Shaping a minibinder against the RNA polymerase alpha subunit

The surface covered in this study belongs to the RNA polymerase alpha subunit of Myceligenerans, in a sequence that may represent a single domain. It is formed by several helices and neighboring loops, and it mixes nonpolar side chains with acidic ones. The binder is a helical miniprotein of 66 residues.

Target sequence: MSEAAAPETPPTLLWTDAFPWLAGVAGLDANQPDPRWSEPIAATPEPEMPAVALEVAKLAIQHRPTSYIGSVFPRLPAELRLNNLDLPSRQRNVLRRHGLETAGDLRTVTVTELLTSWSVGPRVLEGIFTALVEESLAATMSGATAD

Starting binder: SEEEEEEEIERILSTLIRLYKEGRRGEAKEYLREQRKIRPREMVRRALYSFVKFVAEIMEKEAAAQ

Predicted starting complex, target first:
């Protein structure tokens, strides 16, 4: 196995494998990427996972404002019904009001468009995006292949 | 109680792990969806994060063994 082409094994999944745009997010040194995102997801201690997911959601809002939301969460299957997300009523109503029924529909709206819509502020959008981060992780861990 | 909650989280996690190991990943997704309907949100979220860590650690171990 040593000198051959790249290994055929499943890759160790990094945060940037699930969220490629994280590669451009600076760390404490503004000239360097934050090294956390090039580390394996497995390296994040389990008790920290919910806080890290929220941080990724916040970074998406901060760093991807002009991106279509679907491009921020590329691992979501387009057919995923957004009603299956575990969201409070307020966040669920935001999605319904904008006609966002599937993950595929997220290709039609940008982060800023949703953030600036009626009754949507950063906290509401962070709640929606945290659920999308969680679902992206679930999709990534379930594998890309059909069962 | 906290102890009952932890036991329920562990049962959800064990089911997800079993389905994953058996290659029944679509059924694992369906099971998770059903639990979201009948369980407190935070309970299912905790089980999900434990499952994500489990799978990520298995994948890392398998990559390292190559």
């Amino acid at each position: 196995m040593s000198e051959a082409a790249a290994p055929e094994t499943p890759p160790t999944l990094l945060w940037t494998d699930a969220f490629p745009w994280l590669a451009g997010v600076a760390g404490l040194d503004a000239n360097q990427p934050d090294p956390r995102w090039s580390e394996p997801i497995a390296a994040t201690p389990e008790p920290e996972m919910p806080a890290v997911a929220l941080e990724v959601a916040k970074l998406a809002i901060q760093h991807r404002p002009t991106s279509y939301i679907g491009s921020v969460f590329p691992r979501l299957p387009a057919e995923l019904r957004l009603n299956n997300l575990d969201l409070p009523s307020r966040q669920r109503n935001v999605l319904r009001r904008h006609g966002l029924e599937t993950a595929g529909d997220l290709r039609t709206v940008t982060v800023t468009e949703l953030l600036t819509s009626w009754s949507v502020g950063p906290r509401v959008l962070e709640g929606i995006f945290t659920a999308l981060v969680e679902e992206s992780l679930a999709a990534t861990m379930s594998g890309a292949t059909a069962d | 109680s906290e102890e009952e909650e932890e036991e329920e989280i562990e049962r959800i996690l064990s089911t997800l792990i079993r389905l994953y190991k058996e290659g029944r990943r679509g059924e694992a997704k369906e099971y998770l969806r059903e639990q979201r309907k009948i369980r407190p949100r935070e309970m299912v979220r905790r089980a999900l994060y434990s499952f994500v860590k489990f799978v990520a650690e298995i994948m890392e171990k398998e990559a390292a063994a190559q």

All structures and outcomes here come from computation, and none from measurement. Each trial makes one or two swaps in the binder and is compared with the parent, the best design up to that point.

Trial 1 makes K53→H in the binder's third helix. The starting design cannot be placed reliably on the target, so the lysine has no assignable partners. The swap is predicted to boost binding and is kept. H53 hydrogen-bonds to the backbone of target A42 and T44 and rests against target E46 and M49. A compact ring that can both donate and accept hydrogen bonds probably suits this exposed backbone better than a long, flexible lysine.

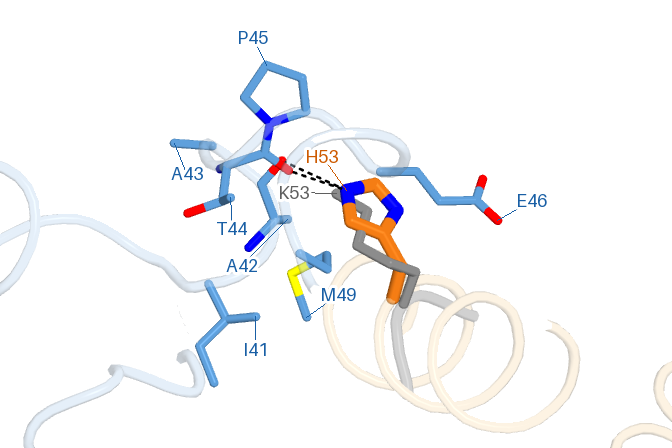
K53→H beside target A42, T44, E46 and M49, with the old side chain gray, the new one orange and target residues blue. Only one of the repeated predictions is pictured each time, with dashes for its possible hydrogen bonds; only those that persist from model to model count as bonds in the text.

Trial 2 makes L48→F, also in the third helix, where the leucine touches target E134. The calculation favors the variant, which becomes the parent. F48 keeps that contact and reaches target A138, although binder R45 and V52 lose packing against target E134 and L137, respectively. Alanine leaves room on a helix surface, and the broad ring plausibly covers that space more fully.

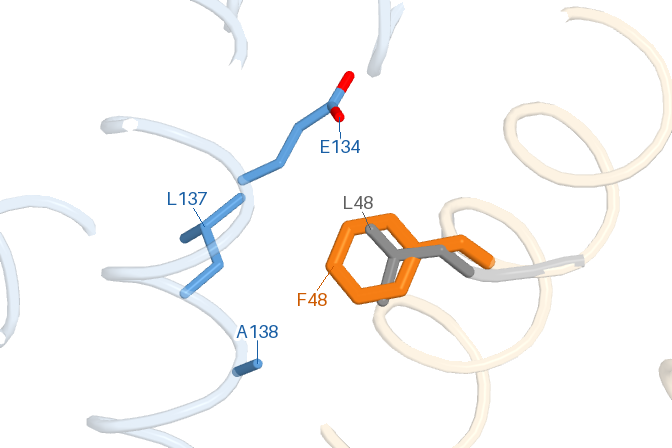
L48→F with target E134, L137 and A138.

Trial 3 combines R41→M/V52→W in the third helix. In the parent, R41 lies against target D86 and P88, and V52 against target M49 and M141. The pair ranks far lower and is dropped. No reliable placement remains from which to read new contacts. Tryptophan may be too large for the valine's space, and methionine removes a positive charge beside an aspartate, but the two effects cannot be separated.

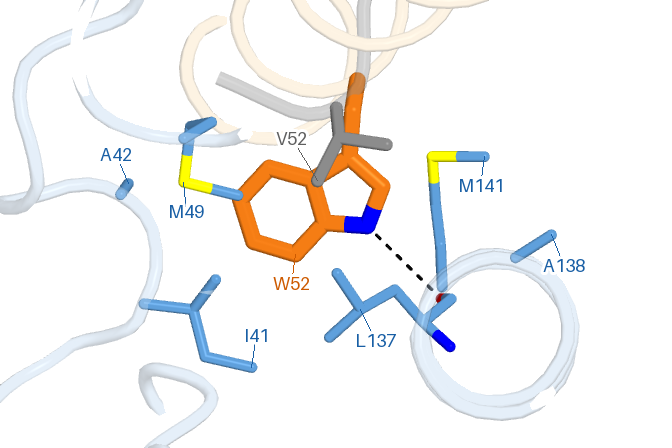
V52→W with target I41, M49, L137 and M141.

Trial 4 introduces K29→I/S50→R. K29, in the second helix, only grazes target S142, while S50, in the third, hydrogen-bonds to target E46. Predicted binding improves, and both swaps are carried forward. I29 meets target A138, and R50 lies against E46 in place of the hydrogen bond. Elsewhere, binder R33 gains a salt bridge to target E135, and binder R25 and A56 reach target S142 and L13. Isoleucine may help seat the second helix, though the gain belongs to the pair.

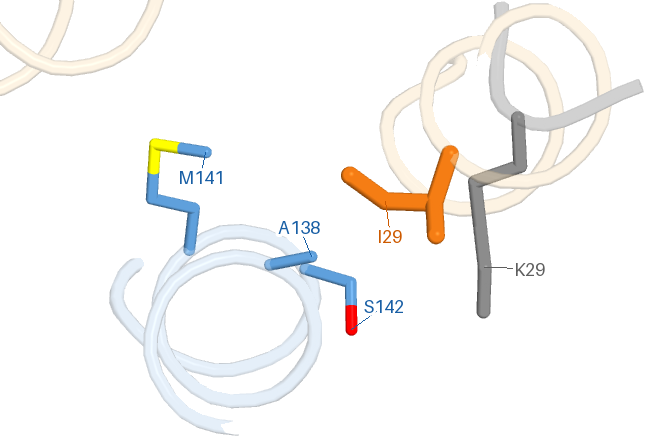
K29→I with target A138, M141 and S142.

Trial 5 makes Y20→N/R25→M. Y20, in the first helix, has only a glancing contact with target T145. R25, in the second, touches target S142 and T145 and hydrogen-bonds to the latter. This design ranks higher and takes over as parent. N20 stays marginal, while M25 gives up the hydrogen bond, keeps both neighbors and adds target M141. Nonpolar contact between the methionines is a likely explanation, although neither swap is tested alone.

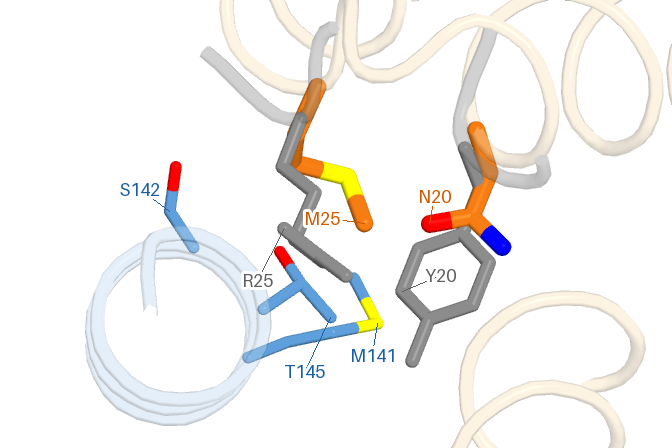
Y20→N/R25→M with target M141, S142 and T145.

Trial 6 tests M25→Q/V52→I. Both parent residues touch target M141, with M25 also covering target S142 and T145, and V52 target M49. The combination is disfavored by the calculation and set aside. Q25 hydrogen-bonds to T145 but leaves M141, whereas I52 keeps the valine's partners and adds target L137. Among other shifts, the salt bridge from binder R33 to target E135 disappears. The lost methionine contact and charge pair may outweigh the additions.

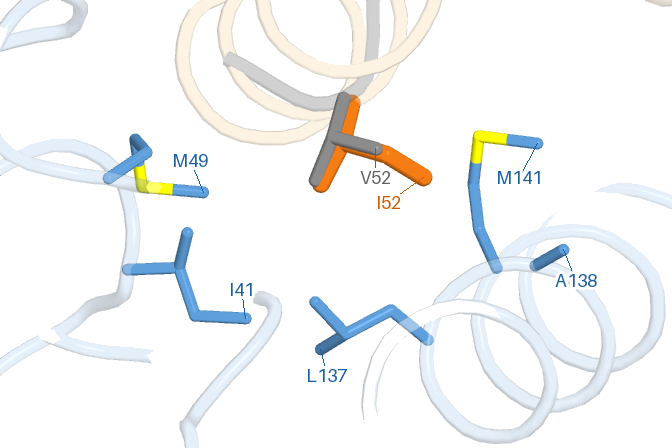
V52→I with target M49, L137 and M141.

Trial 7 shortens a third-helix side chain with E60→D, where the glutamate touches target P40. The ranking is essentially unchanged, so the parent stays. D60 still reaches P40, suggesting that length matters little here. Binder R41 loses its hydrogen bond to the backbone of target D86 at no evident cost.

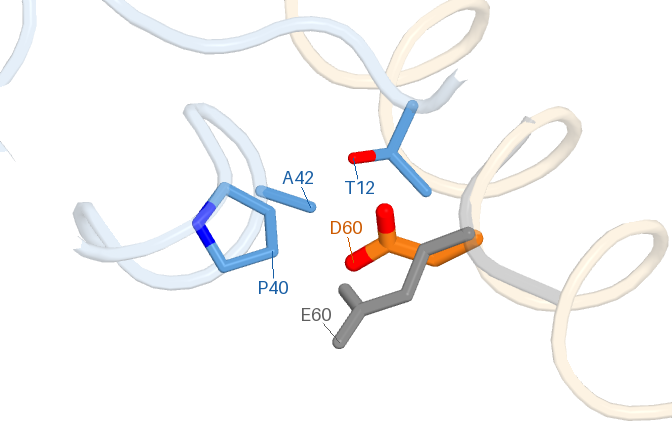
E60→D with target T12, P40 and A42.

Trial 8 pairs M25→Q/H53→M. M25 covers target M141, S142 and T145, while H53 bonds to the backbone of target A42 and T44 and touches E46. The swaps are predicted to diminish binding greatly and are discarded. The binder no longer has a dependable docked position. A methionine side chain cannot replace the histidine's hydrogen bonds, which may explain why the fall is steeper than in trial 6, where Q25 also appears.

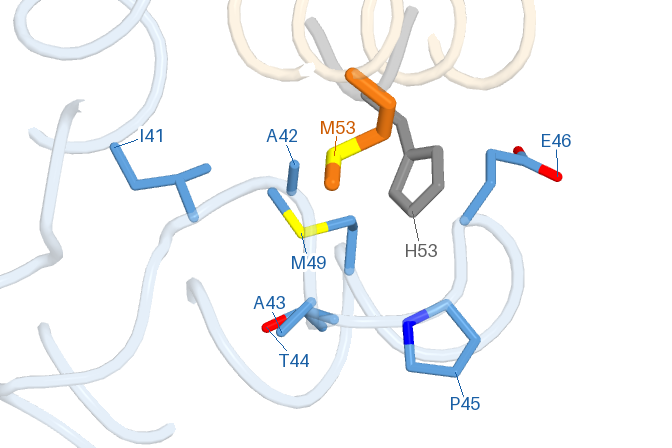
H53→M with target A42, T44, E46 and M49.

Trial 9 makes M25→Y/R45→K. M25 again starts against target M141, S142 and T145, and R45, in the third helix, forms a salt bridge with target E134. The variant ranks lower and is not kept. K45 preserves the bridge, and Y25 touches M141 and S142 and hydrogen-bonds to the backbone of target A138. Although some contacts appear elsewhere, binder V52, A56 and M59 lose target M49, L13 and T12, respectively. The pair may therefore disturb the seating of the third helix.

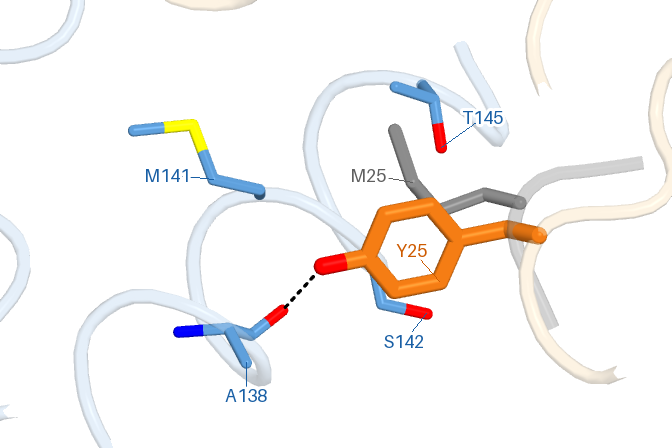
M25→Y with target A138, M141, S142 and T145.

Trial 10 makes the single swap V55→A in the third helix, where valine rests on target M141. The calculation disfavors it, and valine stays. A55 hardly reaches M141, and binder M25 and M59 lose target T145 and T12, though binder H53 gains packing with target A42. The valine's two extra methyl groups appear to fill useful space against the methionine.

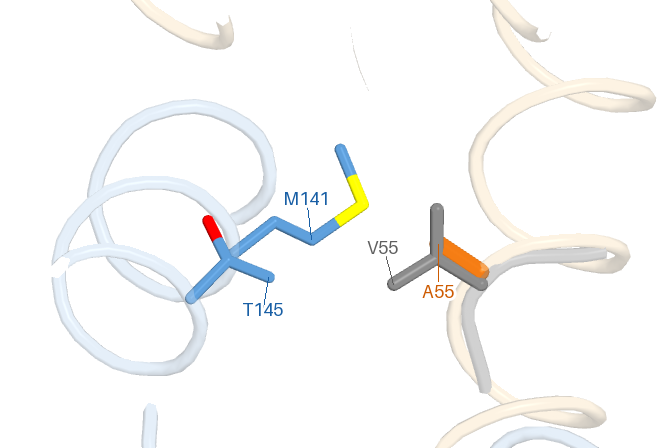
V55→A with target M141 and T145.

Trial 11 returns to the first helix with N20→F. The asparagine only brushes target T145. Predicted binding is about the same, and the parent is retained. F20 makes fuller contact with T145, binder R36 reaches target D86, and binder R46 forms a salt bridge with target E46, while binder Q66 loses target P10. The contacts do not explain why these gains bring no benefit.

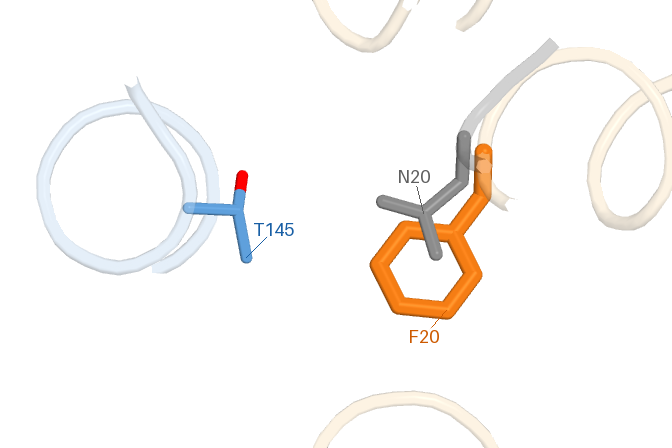
N20→F with target T145.

Trial 12 places G26→K in the second helix, where glycine has no consistent target partner. The calculation shows no clear preference, so the swap is left behind. K26 makes a backbone hydrogen bond with D147, the target's last residue, while binder R41 loses its bond to the backbone of target D86. Chain ends are often mobile, so the new bond may be worth little.

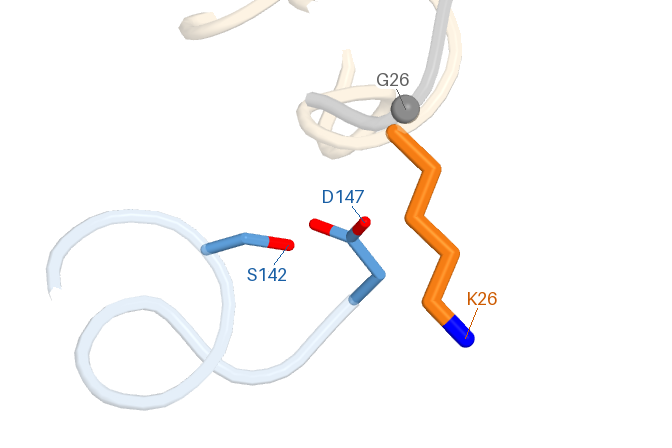
G26→K with target S142 and D147.

Trial 13 changes neighboring turns of the third helix with H53→N/E57→F. H53 bonds to the backbone of target A42 and T44, and E57 just skims A42. The pair is predicted to diminish binding and is dropped. N53 touches target E46 and M49 but makes neither hydrogen bond, and F57 remains marginal. Asparagine, though polar, probably lacks the reach or geometry of histidine, but a cost from F57 cannot be excluded.

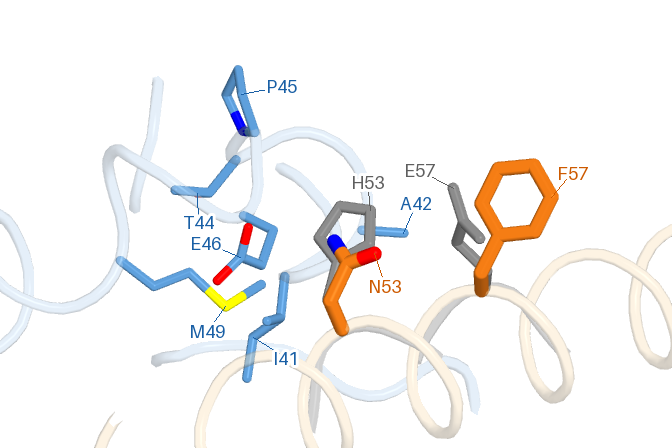
H53→N/E57→F with target A42, T44, E46 and M49.

Trial 14 adds a hydroxyl group through F48→Y. The parent's ring lies over target E134 and A138. The variant ranks far lower, and phenylalanine stays. Y48 hydrogen-bonds to the backbone of both residues but no longer packs against A138. The site seems to prefer a nonpolar ring, perhaps because the hydroxyl must shed water and displaces the ring. The contacts alone do not account for so large a drop.

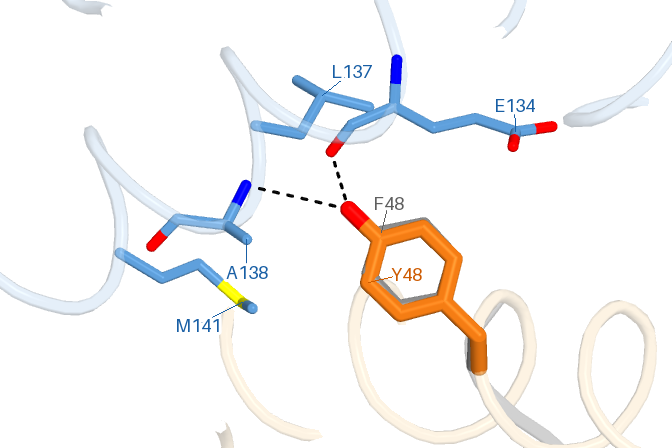
F48→Y with target E134, L137, A138 and M141.

Trial 15 makes F48→S/H53→Q, replacing the ring over target E134 and A138 and the ring bonded to target A42 and T44. The calculation strongly disfavors the pair, and the parent stands. This variant cannot be positioned with confidence. Serine probably leaves the phenylalanine's space empty, and glutamine may not reproduce the histidine's bonds, but their shares of the loss are unknown.

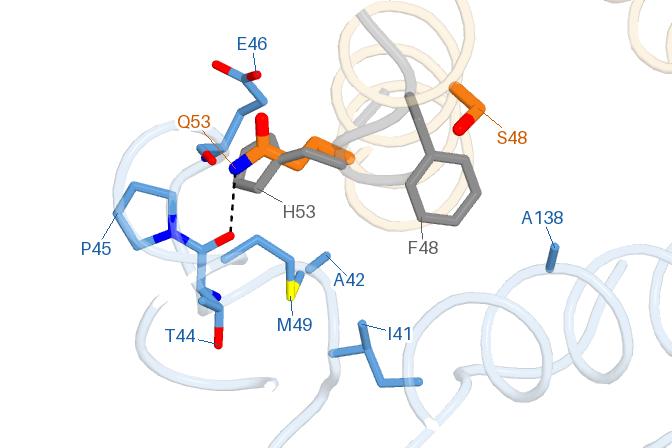
F48→S/H53→Q with target A42, T44, E46 and A138.

Trial 16 makes M59→F late in the third helix, where methionine touches target P11, T12, L13 and A144. The design ranks about level with the parent and is not adopted. F59 keeps those partners and adds target T145, and binder R36 reaches target D86. This site appears to accept either large nonpolar side chain.

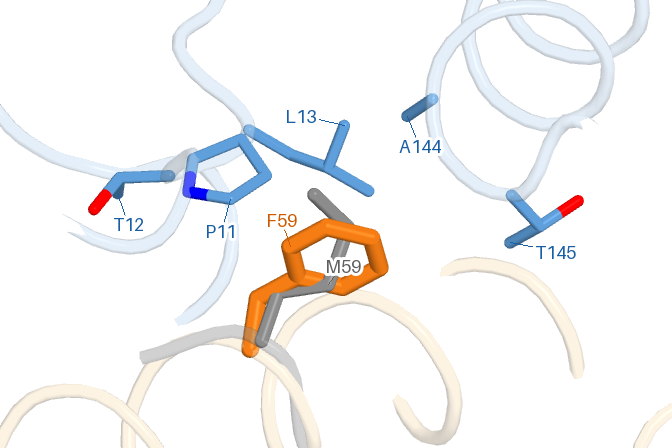
M59→F with target P11, T12, L13, A144 and T145.

Trial 17 combines Y49→F/E60→K in the third helix. Binder Y49 lies against target M49, P50, A53 and E134 and hydrogen-bonds to E134, while E60 touches target P40. Predicted binding hardly moves, and the parent remains. F49 keeps the packing without the hydrogen bond, and K60 shifts to target A42, against which binder H53 and E57 now also pack. The ring at position 49 seems more important than its hydroxyl, unless the two swaps offset each other.

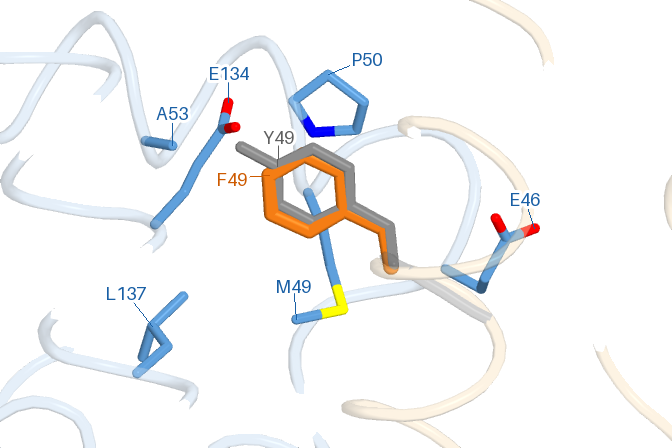
Y49→F with target M49, P50, A53 and E134.

The best design overall is the one formed in trial 5, carrying Y20→N/R25→M/K29→I/L48→F/S50→R/K53→H. It ranks far higher than the start, and its interface is predicted with confidence.

Final binder: SEEEEEEEIERILSTLIRLNKEGRMGEAIEYLREQRKIRPREMVRRAFYRFVHFVAEIMEKEAAAQ

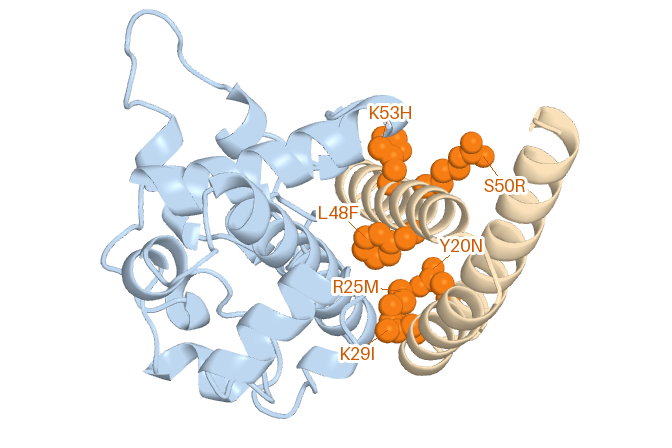
The final complex, with the target pale blue, the binder pale orange and side chains that differ from the start shown as orange spheres.

Against this target, the predictions favor a binder whose third helix carries the interface, supported by the second. The clearest preferences, each backed by a single swap, are histidine at 53 to bond with the backbone of target A42 and T44, phenylalanine at 48 to cover target E134 and A138, and valine over alanine at 55 against target M141. Binder M25, F51 and V52 also surround M141, and I29 meets A138, although the evidence for positions 25, 29 and 52 comes from paired swaps and F51 is untested.

Around these nonpolar contacts, the favored model pairs binder R33 and R36 with target E135, R41 with target D86, and R45 with target E134, and lays R50 against target E46. Tyrosine or phenylalanine appears acceptable at binder position 49, as does methionine or phenylalanine at 59, and positions 20, 26 and 60 tolerate the changes tried. The predictions argue against a hydroxyl on the ring at 48 and a smaller side chain at 55. They also disfavor every tested combination that replaces H53 or M25 or enlarges V52, even those that add a hydrogen bond.